# Reshaping a nanobody against ribosomal protein uL29

The target was large ribosomal subunit protein uL29 from a Berkelbacteria bacterium.

Target sequence: MSQSNKFLTSIRKYDPKKLTEEIGKRNEAIRTLRFDLGFGTVSSLKDLRVARRELAQLKTVLKEKSLAETK

Starting nanobody, numbered sequentially along the chain: QVQLQESGGGLVQAGGSLRLSCAASGNISGITRTGWYRQAPGKERELVASILGDSDTNYADSVKGRFTISRDNAKNTVYLQMNSLKPEDTAVYYCAAIQKYRLLGSGGLIDATLYWGQGTQVTVSS

Structures and binding changes alike came from a computer model's assessment of each variant, not from measurement.

## 1. S106I and I110H

The first candidate made two substitutions in the nanobody's CDR3 loop, S106I and I110H, and scored far below the starting design. S106 had only grazed target F7 and S10, while I110 had rested against target D47. With a greasier side chain at 106 and a polar ring at 110, the nanobody could not be placed reliably. The starting sequence remained the working design.

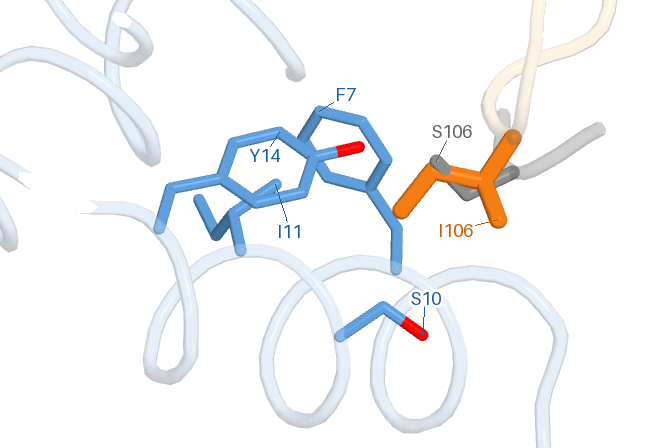
S106I near target F7, S10, I11 and Y14, with the old side chain in gray, the new one in orange and target residues in blue. Each close-up shows one of several predicted models, with close polar atoms joined by dashes; the text follows the consensus of the predictions, so the two can differ.

## 2. G107P and L109A

Pairing G107P with L109A in CDR3 was predicted to boost binding. Glycine 107 had skimmed target F7, V50 and E54, whereas the more rigid proline packed against that phenylalanine. Shortening L109 gave up its contact with target R26 and left alanine brushing target V50 and E54. Nanobody R33 also gained a hydrogen bond to the backbone of target G40. Either substitution could have been responsible, and both entered the working design.

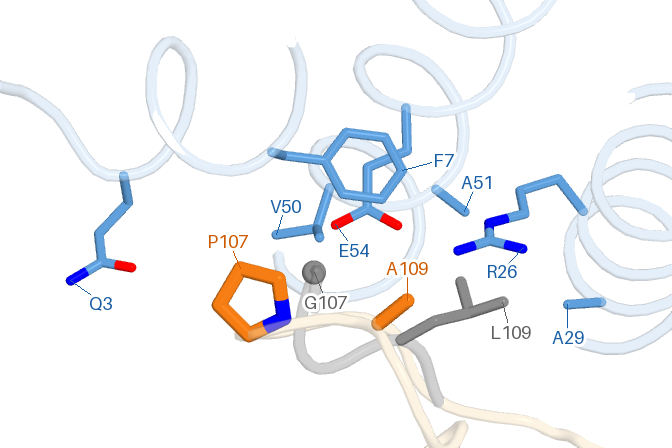
G107P and L109A with target F7, R26, V50 and E54.

## 3. S50N and K100R

S50N in CDR2 and K100R in CDR3 were expected to reduce affinity sharply. S50 had hydrogen-bonded to the backbone of target F39, and K100 had formed salt bridges with target D36 and D47, plus a hydrogen bond to target S44. No dependable complex emerged. Both replacements were polar but larger, so one or both sites may have needed a precise fit.

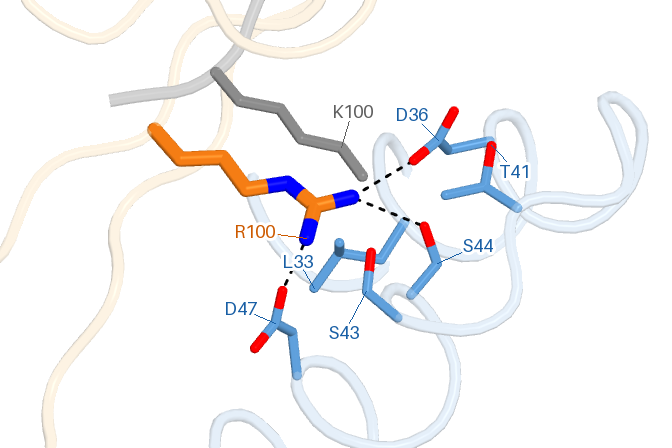
K100R among target D36, S44 and D47.

## 4. T34Y and L114H

A candidate carrying T34Y in CDR1 and L114H in CDR3 scored far below the working design. T34 had lain at the edge of target F39, and L114 had made hydrophobic contact with target F35. The new binding geometry was uncertain, leaving crowding by tyrosine and the polarity of histidine as possible causes.

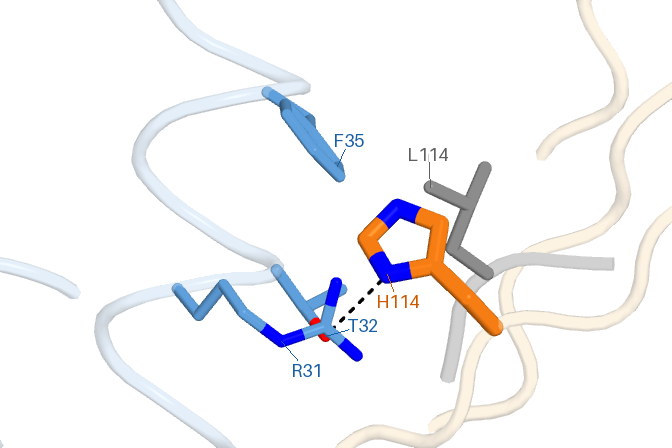
L114H beside target R31, T32 and F35.

## 5. T34G, N58S and A96Y

T34G, N58S and A96Y, one in each CDR, were predicted to diminish binding greatly. Tyrosine 96 reached target F35 as well as F39, which alanine had already touched. However, G34 and S58 made no lasting target contact, and the hydrogen bonds from nanobody positions 33, 50 and 58 to the target backbone disappeared. New contacts, including a salt bridge from nanobody R33 to target D36, apparently did not compensate.

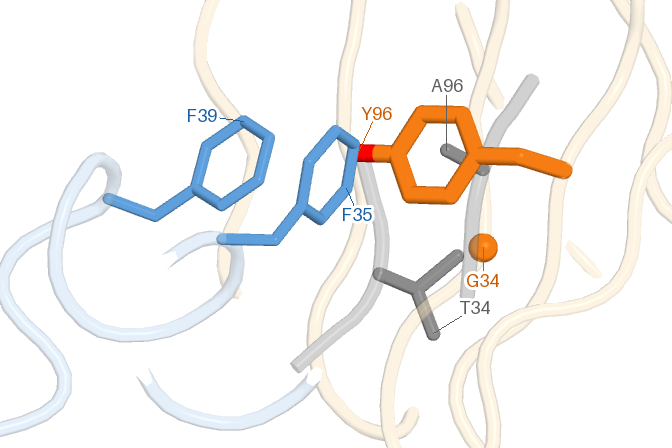
A96Y and T34G with target F35 and F39.

## 6. P107Y, A112T and L114H

Three CDR3 substitutions, P107Y, A112T and L114H, brought a large drop in expected affinity. P107 had leaned on target F7, A112 on target T32 and L33, and L114 on target F35. The model found no convincing arrangement for the variant. L114H had now appeared in two poor candidates, though never alone.

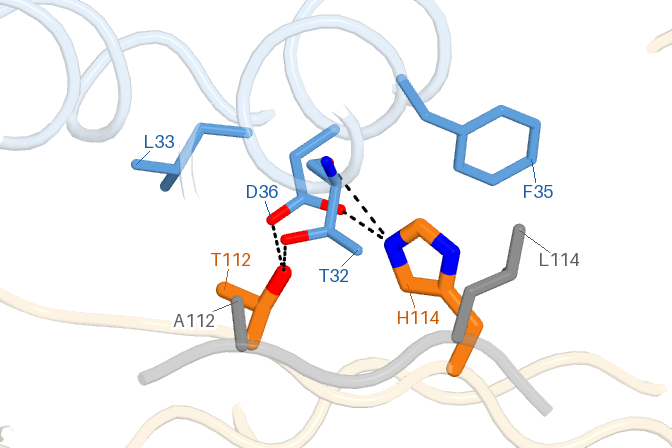
A112T and L114H alongside target T32, L33, F35 and D36.

## 7. L52T, G108F and A112T

Combining L52T in CDR2 with G108F and A112T in CDR3 also scored far below the working design. L52 had made only glancing contact with target T41, as had G108 with target V50 and E54. Phenylalanine might have restricted the loop, or threonine fitted poorly against target T32 and L33, but there was no trustworthy structure to check.

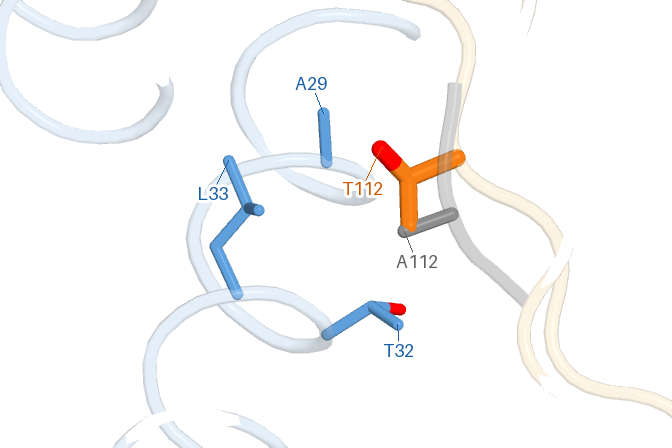
A112T next to target A29, T32 and L33.

## 8. T34L and S50T

T34L in CDR1 and S50T in CDR2 were expected to reduce affinity substantially. Leucine 34 made no consistent target contact. Threonine 50 still touched target F39 but lacked serine's hydrogen bond to its backbone, and nanobody N58 and R33 lost their bonds to the target backbone too. Keeping a hydroxyl at 50 was not enough here, perhaps because added bulk at either position shifted the target loop.

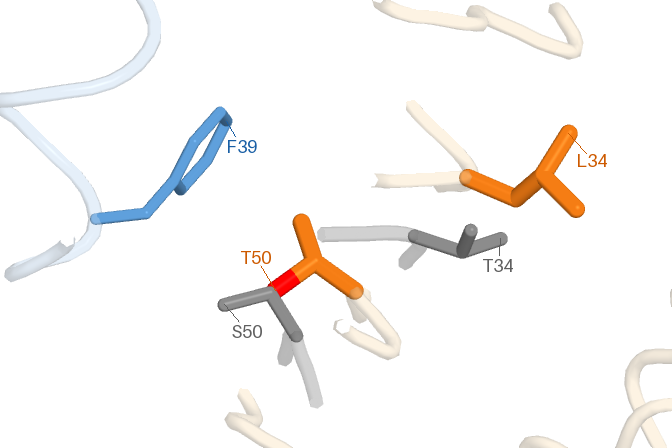
S50T and T34L around target F39.

## 9. I98F and A109K

With I98F and A109K in CDR3, predicted binding diminished steeply. I98 had nestled among target T32, F35, D36 and F39, while A109 had scarcely reached the target. The variant had no well-defined placement. An aromatic ring may have been too large for the space at 98, although the lysine could also have contributed.

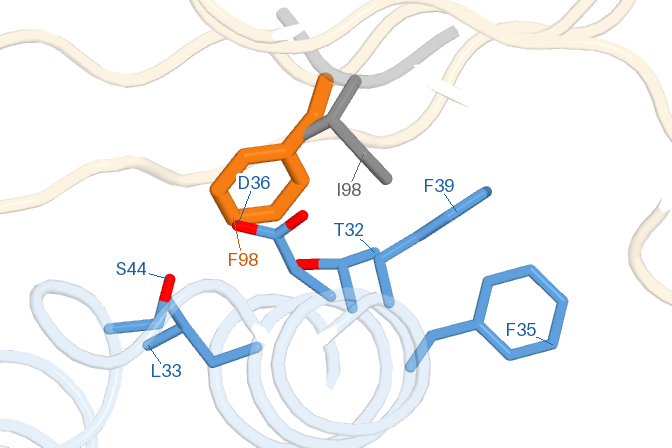
I98F amid target T32, F35, D36 and F39.

## 10. G35I, A109N and A112Q

G35I in CDR1, joined by A109N and A112Q in CDR3, scored far below the working design. All three enlarged small residues: nanobody G35 near target F39, A109 near target V50 and E54, and A112 against target T32 and L33. Crowding was plausible, but the modelled complex was too uncertain to show it.

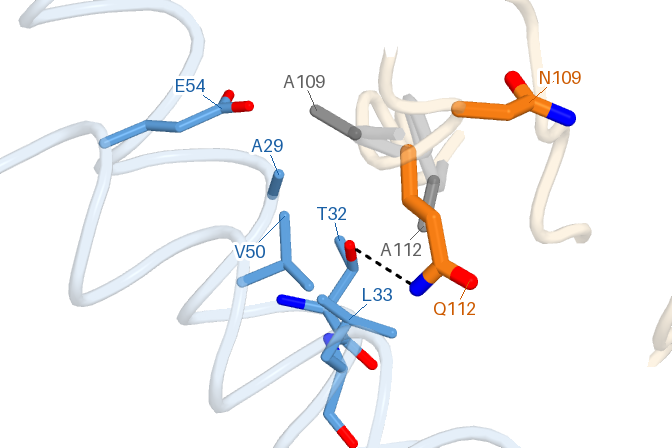
A112Q and A109N with target T32, L33, V50 and E54.

## 11. Y101N and I110L

The CDR3 substitutions Y101N and I110L were expected to enhance affinity. Neither tyrosine nor asparagine at 101 held a steady contact with the target, and leucine 110 lay against target D47 just as isoleucine had. The contacts did not explain the gain. Both substitutions were carried forward.

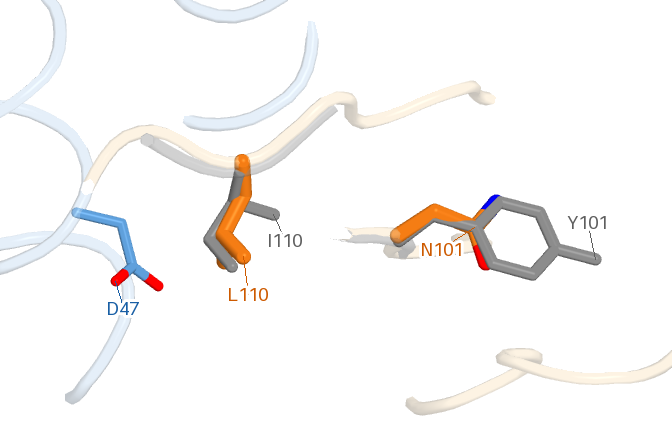
I110L and Y101N with target D47.

## 12. P107G

On its own, P107G restored the original CDR3 glycine and scored above the working design. Proline's packing against target F7 gave way to a backbone hydrogen bond with target E54, while nanobody S106 lost its bond to that glutamate. Glycine's flexibility and backbone NH, which proline lacks, may have helped the loop meet the acidic side chain. The reversion was kept, leaving only L109A from the second candidate.

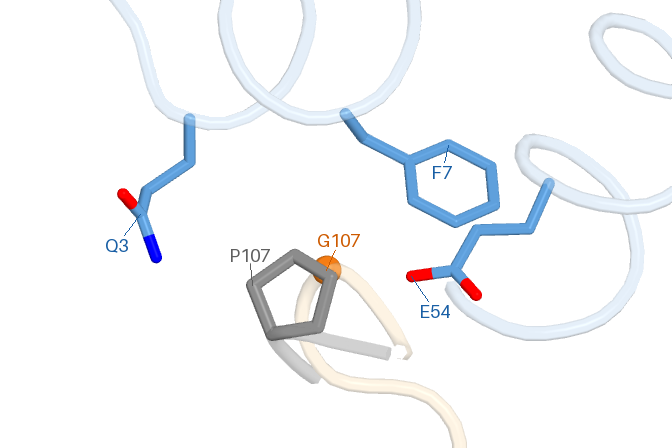
P107G near target Q3, F7 and E54.

## 13. N58H and A112L

N58H in CDR2 and A112L in CDR3 were predicted to diminish binding severely. N58 had hydrogen-bonded to the backbone of target F39. A112 had fitted against target A29, T32 and L33, with its backbone bonded to the threonine. Larger side chains could have disturbed either site, but no reliable binding mode was found.

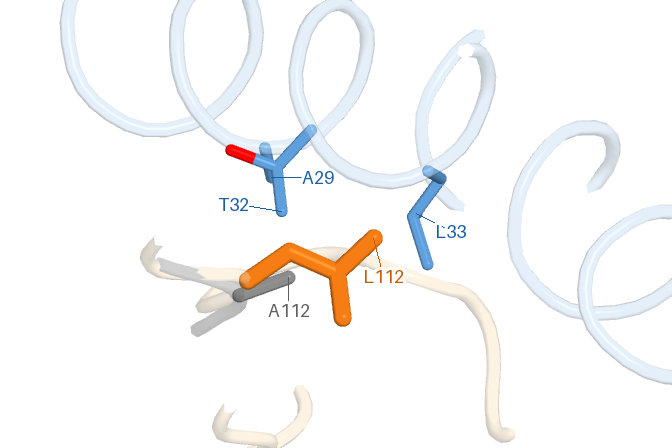
A112L, overlaid on the earlier design's pose, with target A29, T32 and L33.

## 14. L104P, A112V and T113K

Together, L104P, A112V and T113K in CDR3 were predicted to boost binding. Valine retained alanine's packing against target A29, T32 and L33, although the backbone hydrogen bond to target T32 disappeared, as did nanobody I98's contact with that residue. Position 104 still had no stable target contact, and 113 still only brushed target T32. Valine may have filled this patch of helix better, but its effect was not isolated. All three joined the working design.

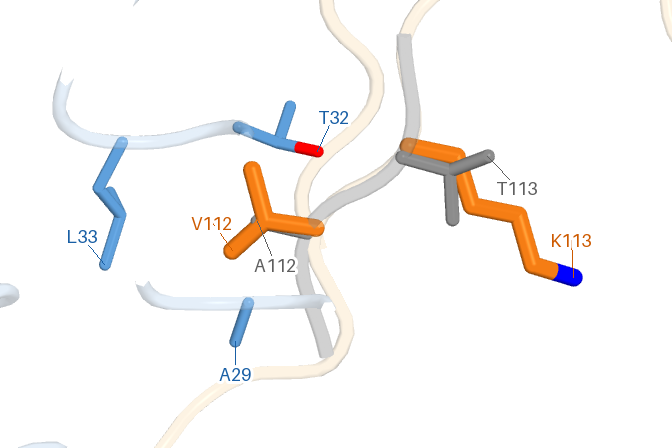
A112V and T113K beside target A29, T32 and L33.

## 15. T34I, N58S and A96D

Spread across the three CDRs, T34I, N58S and A96D scored far below the working design. I34 made no persistent contact, serine 58 lost asparagine's bond to the backbone of target F39, and aspartate 96 traded packing on that residue for a faint touch of target F35. Nanobody R33 let go of target G40 and T41 and paired with target D36. The lost hydrogen bonds and a charge beside aromatic rings were both likely costs.

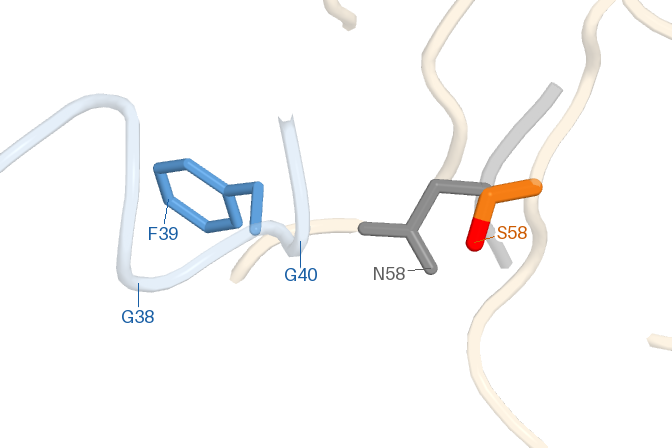
N58S with target G38, F39 and G40.

## 16. S50H and V112Y

S50H in CDR2 and V112Y in CDR3 were expected to reduce affinity. Tyrosine preserved valine's contacts and added a hydrogen bond to target D47. Histidine, however, lost serine's bond to the backbone of target F39, and nanobody R33 lost contact with target F39 and G40. Disruption there may have outweighed the new bond, and neither substitution was kept.

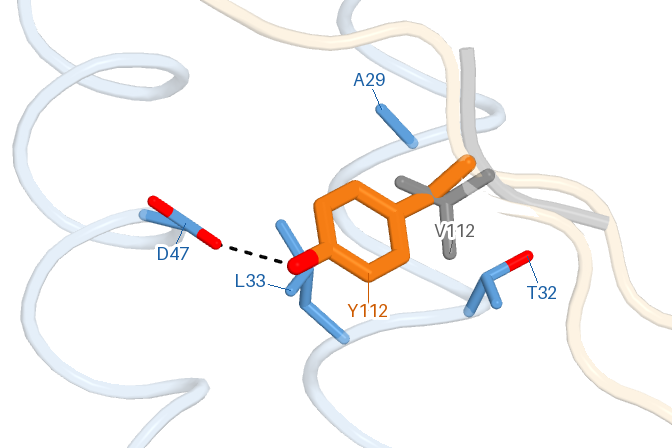
V112Y among target A29, T32, L33 and D47.

## What the predictions favor

The best design was candidate 14, which scored far above the start and had a confidently predicted interface. It carried Y101N, L104P, L109A, I110L, A112V and T113K.

Final sequence: QVQLQESGGGLVQAGGSLRLSCAASGNISGITRTGWYRQAPGKERELVASILGDSDTNYADSVKGRFTISRDNAKNTVYLQMNSLKPEDTAVYYCAAIQKNRLPGSGGALDVKLYWGQGTQVTVSS

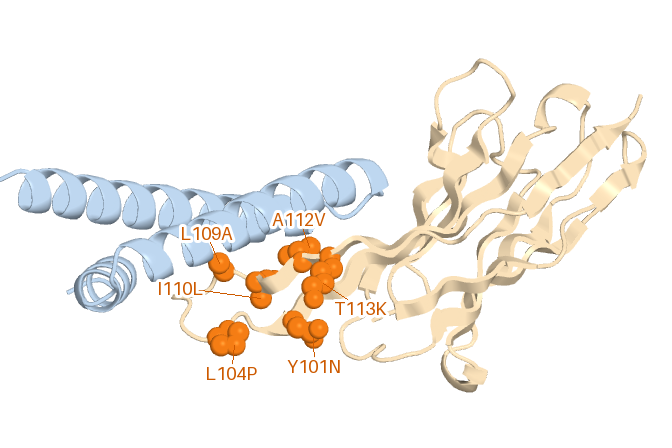
The final complex, with the target in pale blue, the nanobody in pale orange and side chains that differ from the start as orange spheres.

The predictions favored a hydrophobic cradle for target F35 and F39, built from nanobody framework residues Y37, L47 and W116 and CDR3 residues A96, I98 and L114. Polar side chains secured its rim: nanobody S50 and N58 bonded to the backbone of target F39, R33 to target G40 and T41, and K100 to target D36, S44 and D47.

Along the target's helices, the favored CDR3 offered leucine at 103 against target K25 and R26, leucine at 110 against target D47, and a compact hydrophobic residue such as valine at 112. Small residues at 107 to 109, two glycines and an alanine, presented their backbone to target E54.

The predictions argued against replacing nanobody T34, S50 or N58, enlarging I98 or K100, and adding bulk or polarity to the cradle. Those warnings came from combined substitutions, so individual blame remained uncertain. Still, whenever a modelled complex gave up hydrogen bonds to the backbone of target F39 and G40, it scored below the working design despite gaining contacts elsewhere.